# Side-chain replacements in a nanobody against a CRS1/YhbY domain

The target is a CRS1/YhbY domain protein from Candidatus Kinetoplastibacterium: MYNTKNTETKNQKHNKLKITSHKLKPIVTISYKGFTLPVHKEIDVALKAHELIKIKINKKEKIEREEIINKICNDLNCTLIKSIGRIIVIYRENIE

The starting binder is a nanobody (VHH): QVKLEESGGGLVQAGGSLRLSCAASGSVSRIFIMGWFRQAPGKEREFVADIHLRDGRIYYADSVKGRFTIYRDNYKNTVYLQMNSLKPEDTAVYYCNAILRGTLEEYWGQGTQVTVSS

Here is the predicted structure of the unmutated complex.
């Protein structure tokens, strides 16, 4: 269970990481088709390679974006660092 | 438990160059991102450049792109900022920043003053 409860506390601790990360460029875009199996795989590969990535979510409704964010973080065991508009930054340490 | 020590600041004429250094000590094997921020009087601290140590990604603020180069010396746990074609608007205190893997804890140096005279 990966957890939005701890995300707010971690986001407060990560205030400078939010500043540092704003120059990242999105490397995954989630289209109106949503969080499909190919997108899931693409994000997993990106987290393994880069650990800290920016994703653009092309959904207009905030509720839909939040559902996708929660599913990404739960399914991929990653931490939400920043969420502004259609842009999120997520982190997962690759211990391999 | 990372300590960052900056050096290389000073006074330089517009068009000149300086090289800043940031030497890291302590838990240096855990460092994930190292970079530079700057703060001019009366302004907010702003991003300058960073290097992501795992995959080598490098990012620059638009205002310094093409003039500044960030690079690292793995052997000495040191990151450098080569600043060329300096302008008076580059005048600021420059801070080194490090972020650790896993914990994402952030560490800052004491800052080094860069002053570019016209």

The target site combines a lysine-rich helical stretch, including K16, L17, I19, T20 and K23, with the strand residues L52 and Y91. Around these lie H50 and the loop residues L24, E51, E93 and N94. The starting nanobody reaches this surface with all three CDRs and part of its framework. Residues are numbered sequentially along each chain, without an antibody numbering scheme.

All structures and outcomes here come from computational prediction, and no affinity has been measured. Each mutant is made from the best design so far, initially the starting nanobody, and compared with it.

## D55T

D55T is predicted to bind much more weakly. The original aspartate, in CDR2, forms a hydrogen bond with target H50, whereas the mutant has no reliably modelled binding position. Threonine can also form hydrogen bonds, but it is neutral and branches close to the backbone, so it may be unable to meet the histidine in the same way.

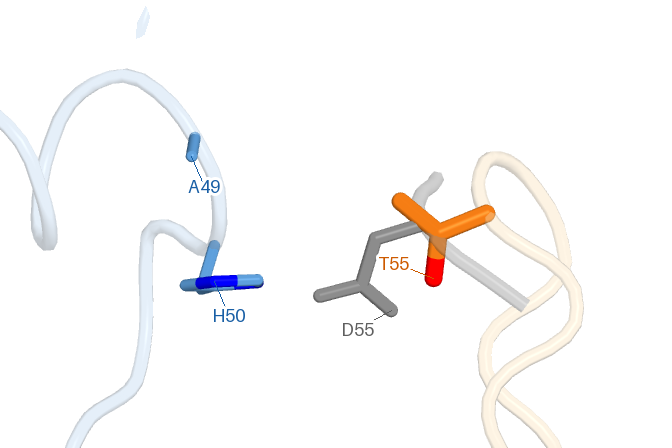
D55T near target A49 and H50, with the mutant laid onto the earlier pose, the old side chain gray, the new one orange and target residues blue. These views use one predicted model apiece and draw its polar contacts as dashes; only those that persist from model to model count as bonds in the text.

## I33Y

Predicted affinity is far lower with I33Y. The CDR1 isoleucine only grazes target L17, T20 and L52, and with tyrosine there the complex cannot be modelled with confidence. Light contact need not mean spare room: a large ring with a polar tip may crowd this mostly nonpolar patch.

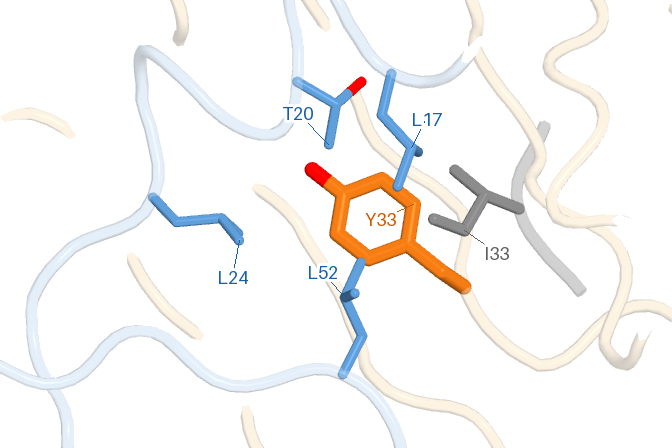
I33Y shown with target L17, T20, L24 and L52.

## R54A

R54A is predicted to be tolerated, with little change in binding. The CDR2 arginine lies against target E51 and N94 and forms a salt bridge with E51, while alanine only brushes A49, H50 and E51. The salt bridge therefore seems dispensable, perhaps because binder R101 also pairs with E51. With no gain, the replacement is not kept.

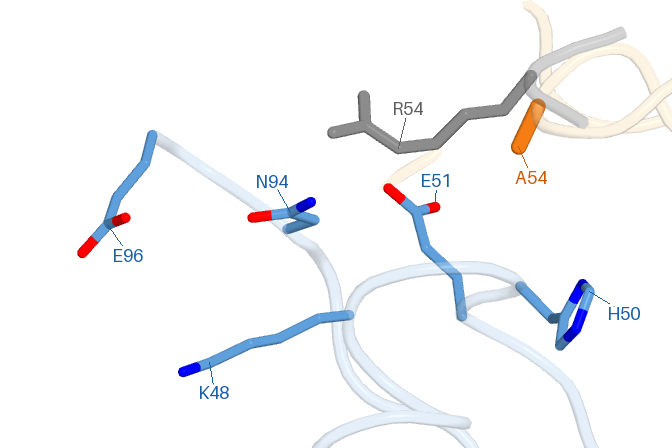
R54A beside target K48, H50, E51, N94 and E96.

## Y59F/R101Y

The double mutant Y59F/R101Y is predicted to bind more weakly. Beforehand, Y59 in CDR2 rests against target K23 and L24, and R101 in CDR3 forms a salt bridge with target E51 and a hydrogen bond to the backbone of N94. The mutant's placement is uncertain. Losing the charge pair is a plausible cause, but this comparison cannot separate the two replacements.

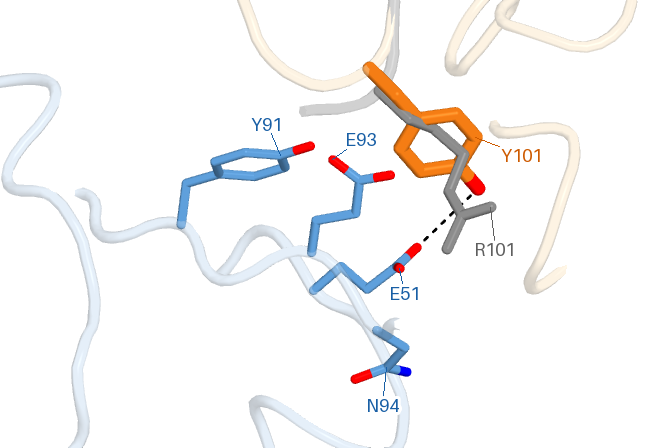
The R101Y replacement with target E51, Y91, E93 and N94.

## F32A

F32A is predicted to be severely damaging. The phenylalanine in CDR1 lies across target E51, L52 and Y91, and no dependable pose emerges once it is reduced to a methyl group. The ring probably supplies nonpolar bulk over the target's strands that alanine is too small to provide.

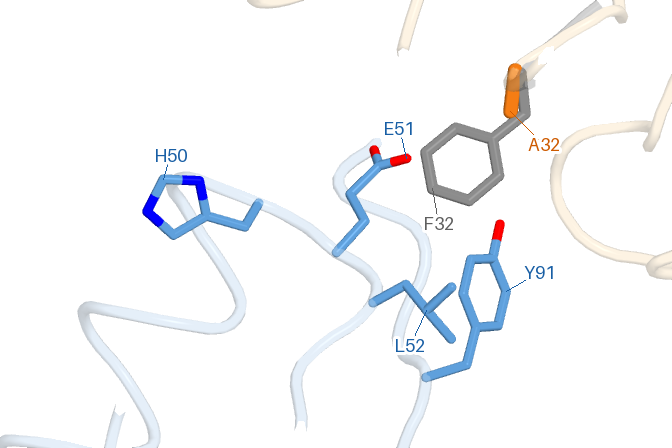
F32A laid onto the earlier pose, with target H50, E51, L52 and Y91.

## R101T

With R101T alone, predicted affinity is lower. The mutant cannot be placed confidently, and a short, neutral threonine is unlikely to reproduce arginine's bonds to target E51 and the N94 backbone. This suggests that losing R101 could be enough to explain the Y59F/R101Y result. The two binder arginines that pair with E51 thus appear unequal, since R54 can be removed without a predicted cost.

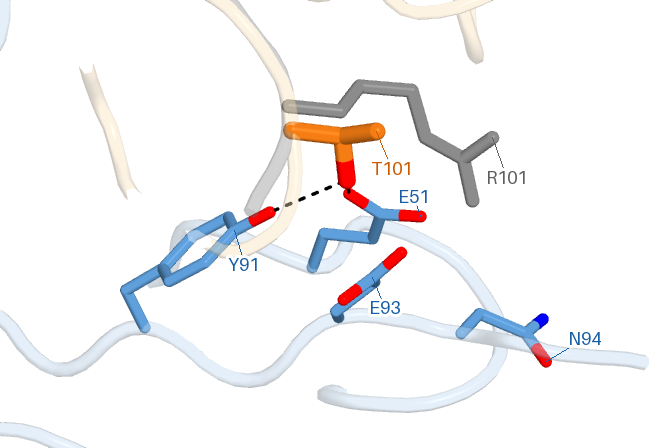
R101T near target E51, Y91, E93 and N94.

## L104S

The L104S mutant is predicted to bind far more weakly. In the starting design, this CDR3 leucine nestles against target H14, L17 and Y91; with serine, the binding arrangement is unresolved. A small polar side chain would give up that nonpolar contact, and in this background nothing appears to compensate.

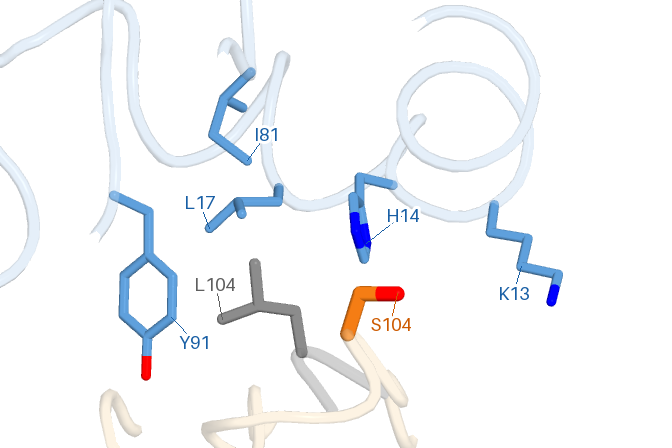
L104S laid onto the earlier pose, among target K13, H14, L17, I81 and Y91.

## Y59R

Y59R causes a large drop in predicted affinity. The tyrosine ring lies along target K23 and L24, but the arginine mutant yields no trustworthy complex. Its positive charge would sit beside K23 and near K25 of the target, making repulsion a reasonable explanation.

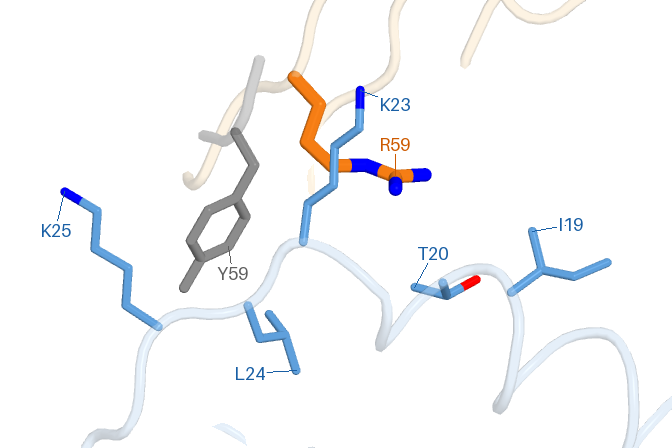
Y59R with target I19, T20, K23, L24 and K25.

## F32L

F32L leaves predicted affinity about the same. Where phenylalanine covers target E51, L52 and Y91, leucine makes only glancing contact with E51 and Y91. Taken with F32A, this suggests that the position needs a reasonably large hydrophobic group, which need not be aromatic. The best design so far retains F32.

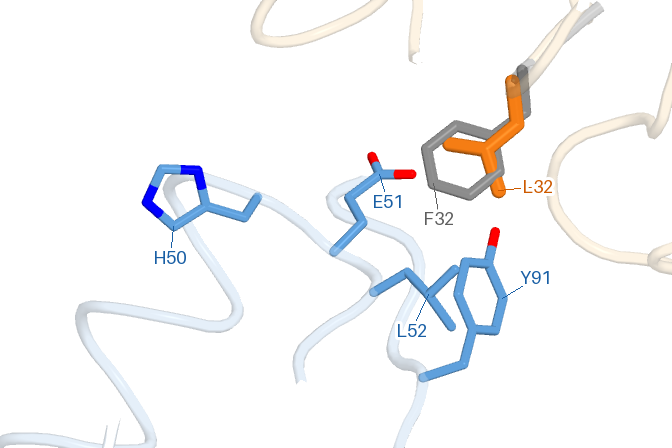
F32L beside target H50, E51, L52 and Y91.

## N97E/L104S

Together, N97E and L104S are predicted to be strongly damaging. Binder N97, in CDR3, has no persistent target contact beforehand, while L104 touches target H14, L17 and Y91. The mutant has no credible pose. Because L104S alone already produces a large predicted loss, all that can be said of the glutamate is that it does not rescue it.

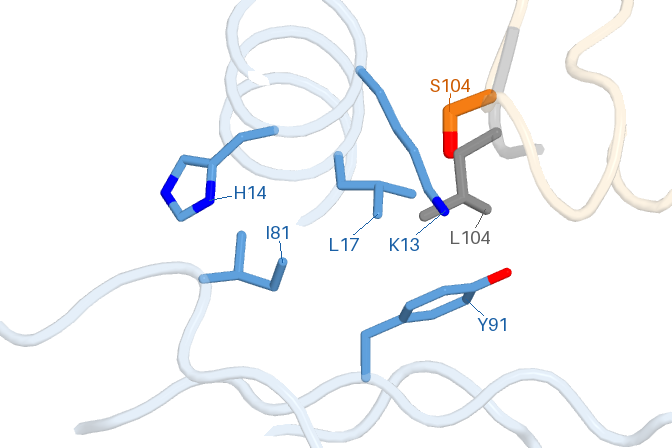
The L104S replacement of the double mutant, with target K13, H14, L17, I81 and Y91.

## H52D

Predicted binding is much weaker for H52D. The binder's CDR2 histidine lightly touches target L24 and L52, and the aspartate mutant cannot be positioned with any certainty. A carboxylate facing these leucines would probably lose contact with water without finding a partner for its charge.

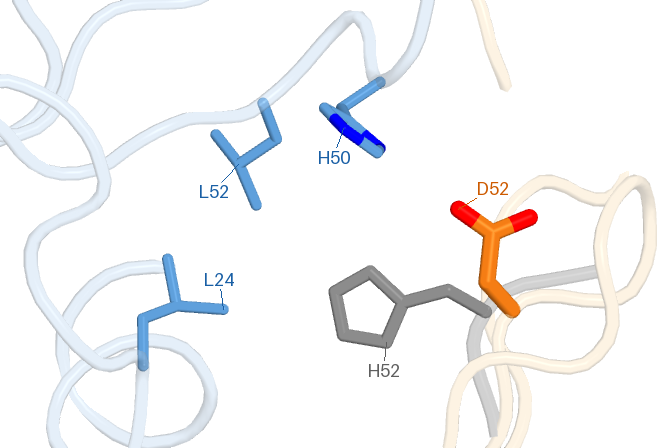
H52D laid onto the earlier pose, near target L24, H50 and L52.

## D55E/G102V

D55E/G102V is predicted to bind far more weakly. In the parent, D55 hydrogen-bonds to target H50, and the backbone of G102 in CDR3 hydrogen-bonds to target Y91. Neither interaction can be followed in the mutant, whose pose is uncertain. Glutamate may overshoot the histidine, or valine may restrict a loop conformation open to glycine; the effects cannot be told apart.

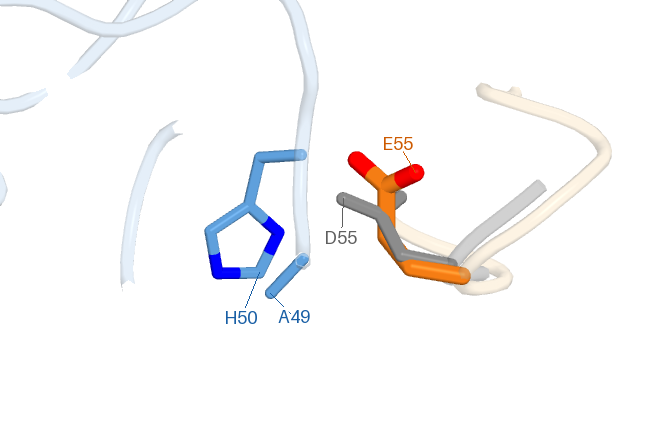
The D55E replacement with target A49 and H50.

## L104Q

For L104Q, predicted affinity falls sharply. Glutamine is close to leucine in size, but it would bring a polar amide to the patch formed by target H14, L17 and Y91. No reliable complex is obtained, suggesting that similar bulk is not enough to preserve the starting arrangement.

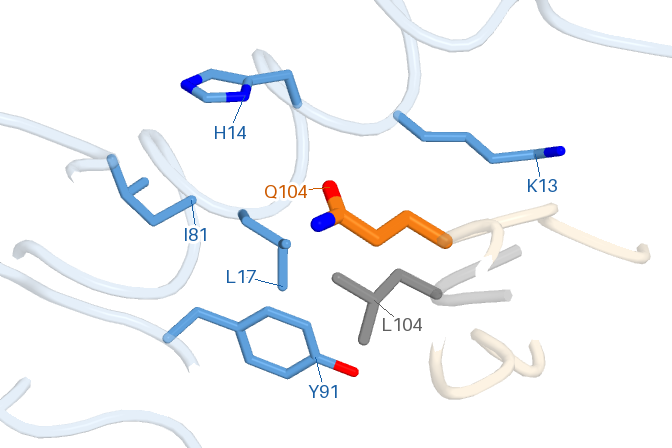
L104Q among target K13, H14, L17, I81 and Y91.

## L104I

L104I is predicted to be highly damaging. Isoleucine keeps the size and hydrophobicity of the leucine that meets target H14, L17 and Y91, yet the mutant lacks a well-defined pose. Its different branching may fit the starting arrangement poorly, although the contacts do not establish a cause.

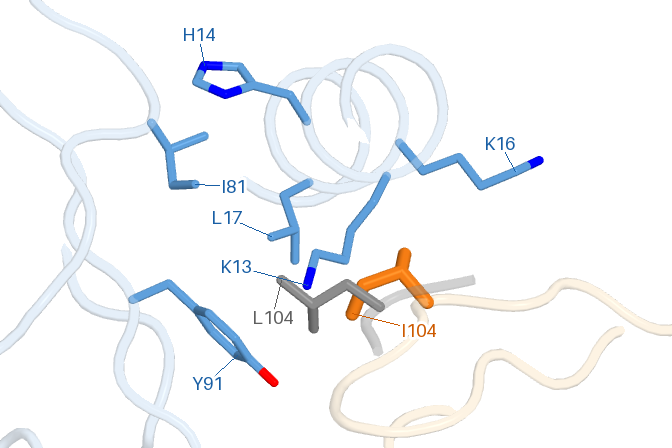
L104I with target K13, H14, K16, L17, I81 and Y91.

## H52F/Y59F

H52F/Y59F is predicted to bind more tightly and becomes the best design so far. Where histidine only skimmed target L24 and L52, binder F52 sits firmly against target T20 and L52. F59 keeps the tyrosine's contacts with target K23 and L24, and binder D50 gains a hydrogen bond to target T20.

A nonpolar ring plausibly suits the leucine and the threonine methyl group better than histidine does. The contacts change most around binder position 52, but neither replacement is tested alone, so the gain belongs to the pair.

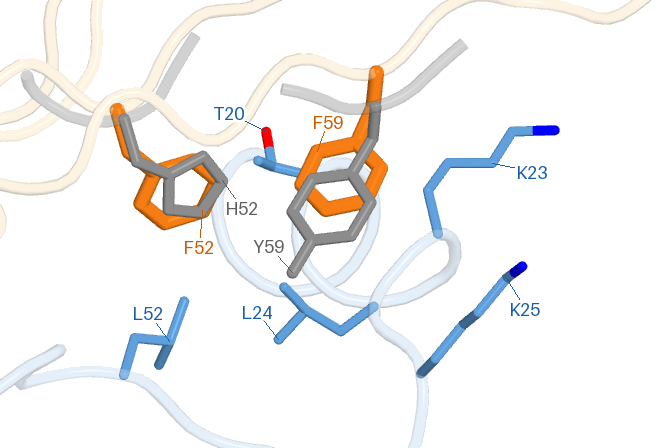
H52F and Y59F with target T20, K23, L24, K25 and L52.

## F52R

Introduced into the H52F/Y59F design, F52R is predicted to weaken binding greatly. The ring that met target T20 and L52 gives way to a long, charged side chain, and the complex is no longer modelled convincingly. Alongside H52D, this suggests that the patch disfavors charge of either sign.

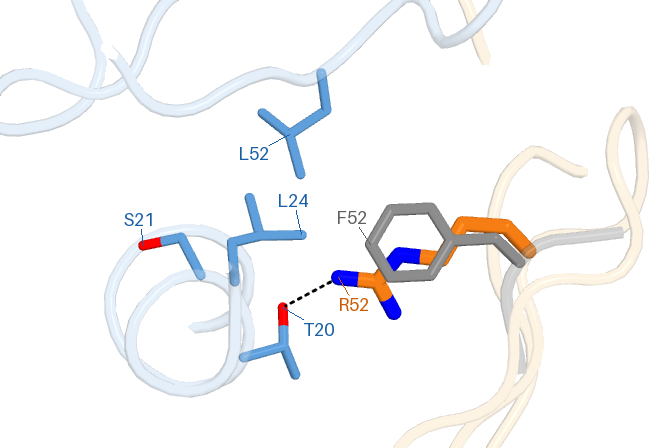
F52R near target T20, S21, L24 and L52.

## F52V

F52V has a lower predicted affinity. Valine makes no lasting contact with the target, so the phenylalanine's contacts with T20 and L52 disappear. Binder F59 now reaches target T20, but this does not make up the difference. Position 52 appears to need reach as well as nonpolar character, and F52 stays.

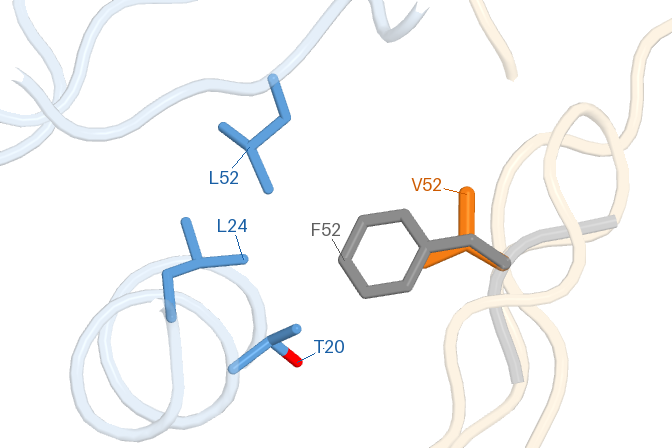
F52V with target T20, L24 and L52.

## F59V

F59V is predicted to be advantageous and is carried forward alongside F52. Phenylalanine lies against both target K23 and L24, whereas valine rests on K23 alone, and binder D50 now also presses against target T20. A ring thus seems unnecessary here. The compact side chain may let CDR2 settle closer to the helix while still meeting the hydrocarbon part of the lysine.

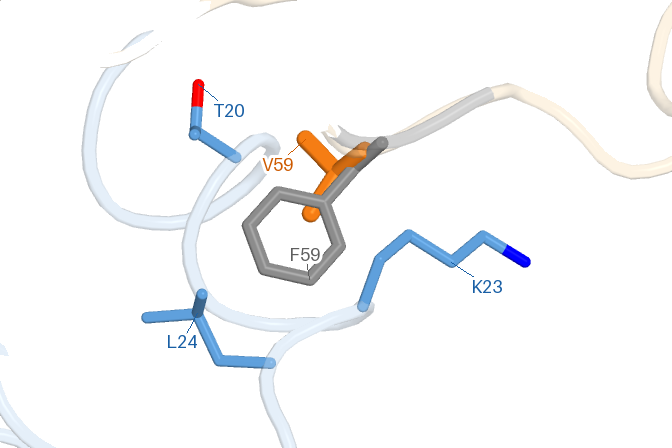
F59V beside target T20, K23 and L24.

## L104T

In the design carrying F52 and V59, L104T is predicted to bind more tightly, and it is kept. Leucine's contacts with target H14, L17 and Y91 give way to a hydrogen bond between the backbones of binder T104 and target K13.

The change spreads across the interface. Binder I99 moves its contact from target L17 to K13, and framework R45 meets target Y2. Binder R54 gains a hydrogen bond to the backbone of target N94 and loses its close packing against E51, while binder R30 loses its salt bridge with target E93.

Threonine therefore seems to favor a different arrangement of CDR3 along the helix. A backbone bond does not explain why it fares better than serine, glutamine or isoleucine. Those were tested before the CDR2 replacements, so the difference could lie in the side chain, the background or both.

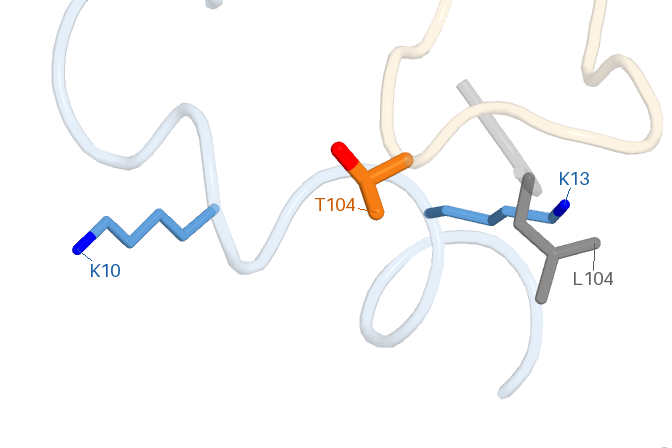
L104T with target K10 and K13, the previous binder laid onto the new pose.

## The final design

The best design overall carries H52F/Y59V/L104T. It is predicted to bind far more tightly than the starting nanobody, and its interface is modelled with confidence.

Its sequence is: QVKLEESGGGLVQAGGSLRLSCAASGSVSRIFIMGWFRQAPGKEREFVADIFLRDGRIVYADSVKGRFTIYRDNYKNTVYLQMNSLKPEDTAVYYCNAILRGTTEEYWGQGTQVTVSS

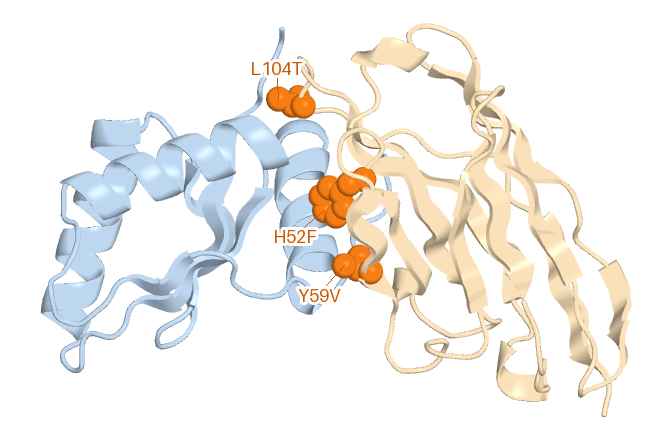
The whole final complex, with the target pale blue, the binder pale orange and the side chains that differ from the start as orange spheres.

## What the target asks of a binder

The predictions favor hydrophobic side chains of suitable size around target L52. Binder F32 covers target L17, E51, L52 and Y91, and can be exchanged for leucine but not alanine. Binder F52 spans target T20, L24 and L52, where valine appears too short and both charged replacements are disfavored. At binder position 59, valine is preferred to phenylalanine and meets target K23 and L24 in the final model. Arginine there is best avoided, as is tyrosine at neighboring CDR1 position 33.

Among the polar contacts, the predictions favor keeping binder D55 against target H50 and binder R101 against target E51, while R54 is replaceable by alanine in the starting design. The final model also pairs binder D50 and D62 with target K16 and K23, and lays framework F37 and F47 against target I19, although these positions were not varied.

In CDR3, the favored arrangement uses the backbones of binder L100, T103 and T104 to hydrogen-bond to target K13. Glycine is the cautious choice at binder position 102, since valine was tested only in combination. At position 104, the predictions favor threonine together with F52 and V59, and disfavor serine, glutamine and isoleucine in the starting background.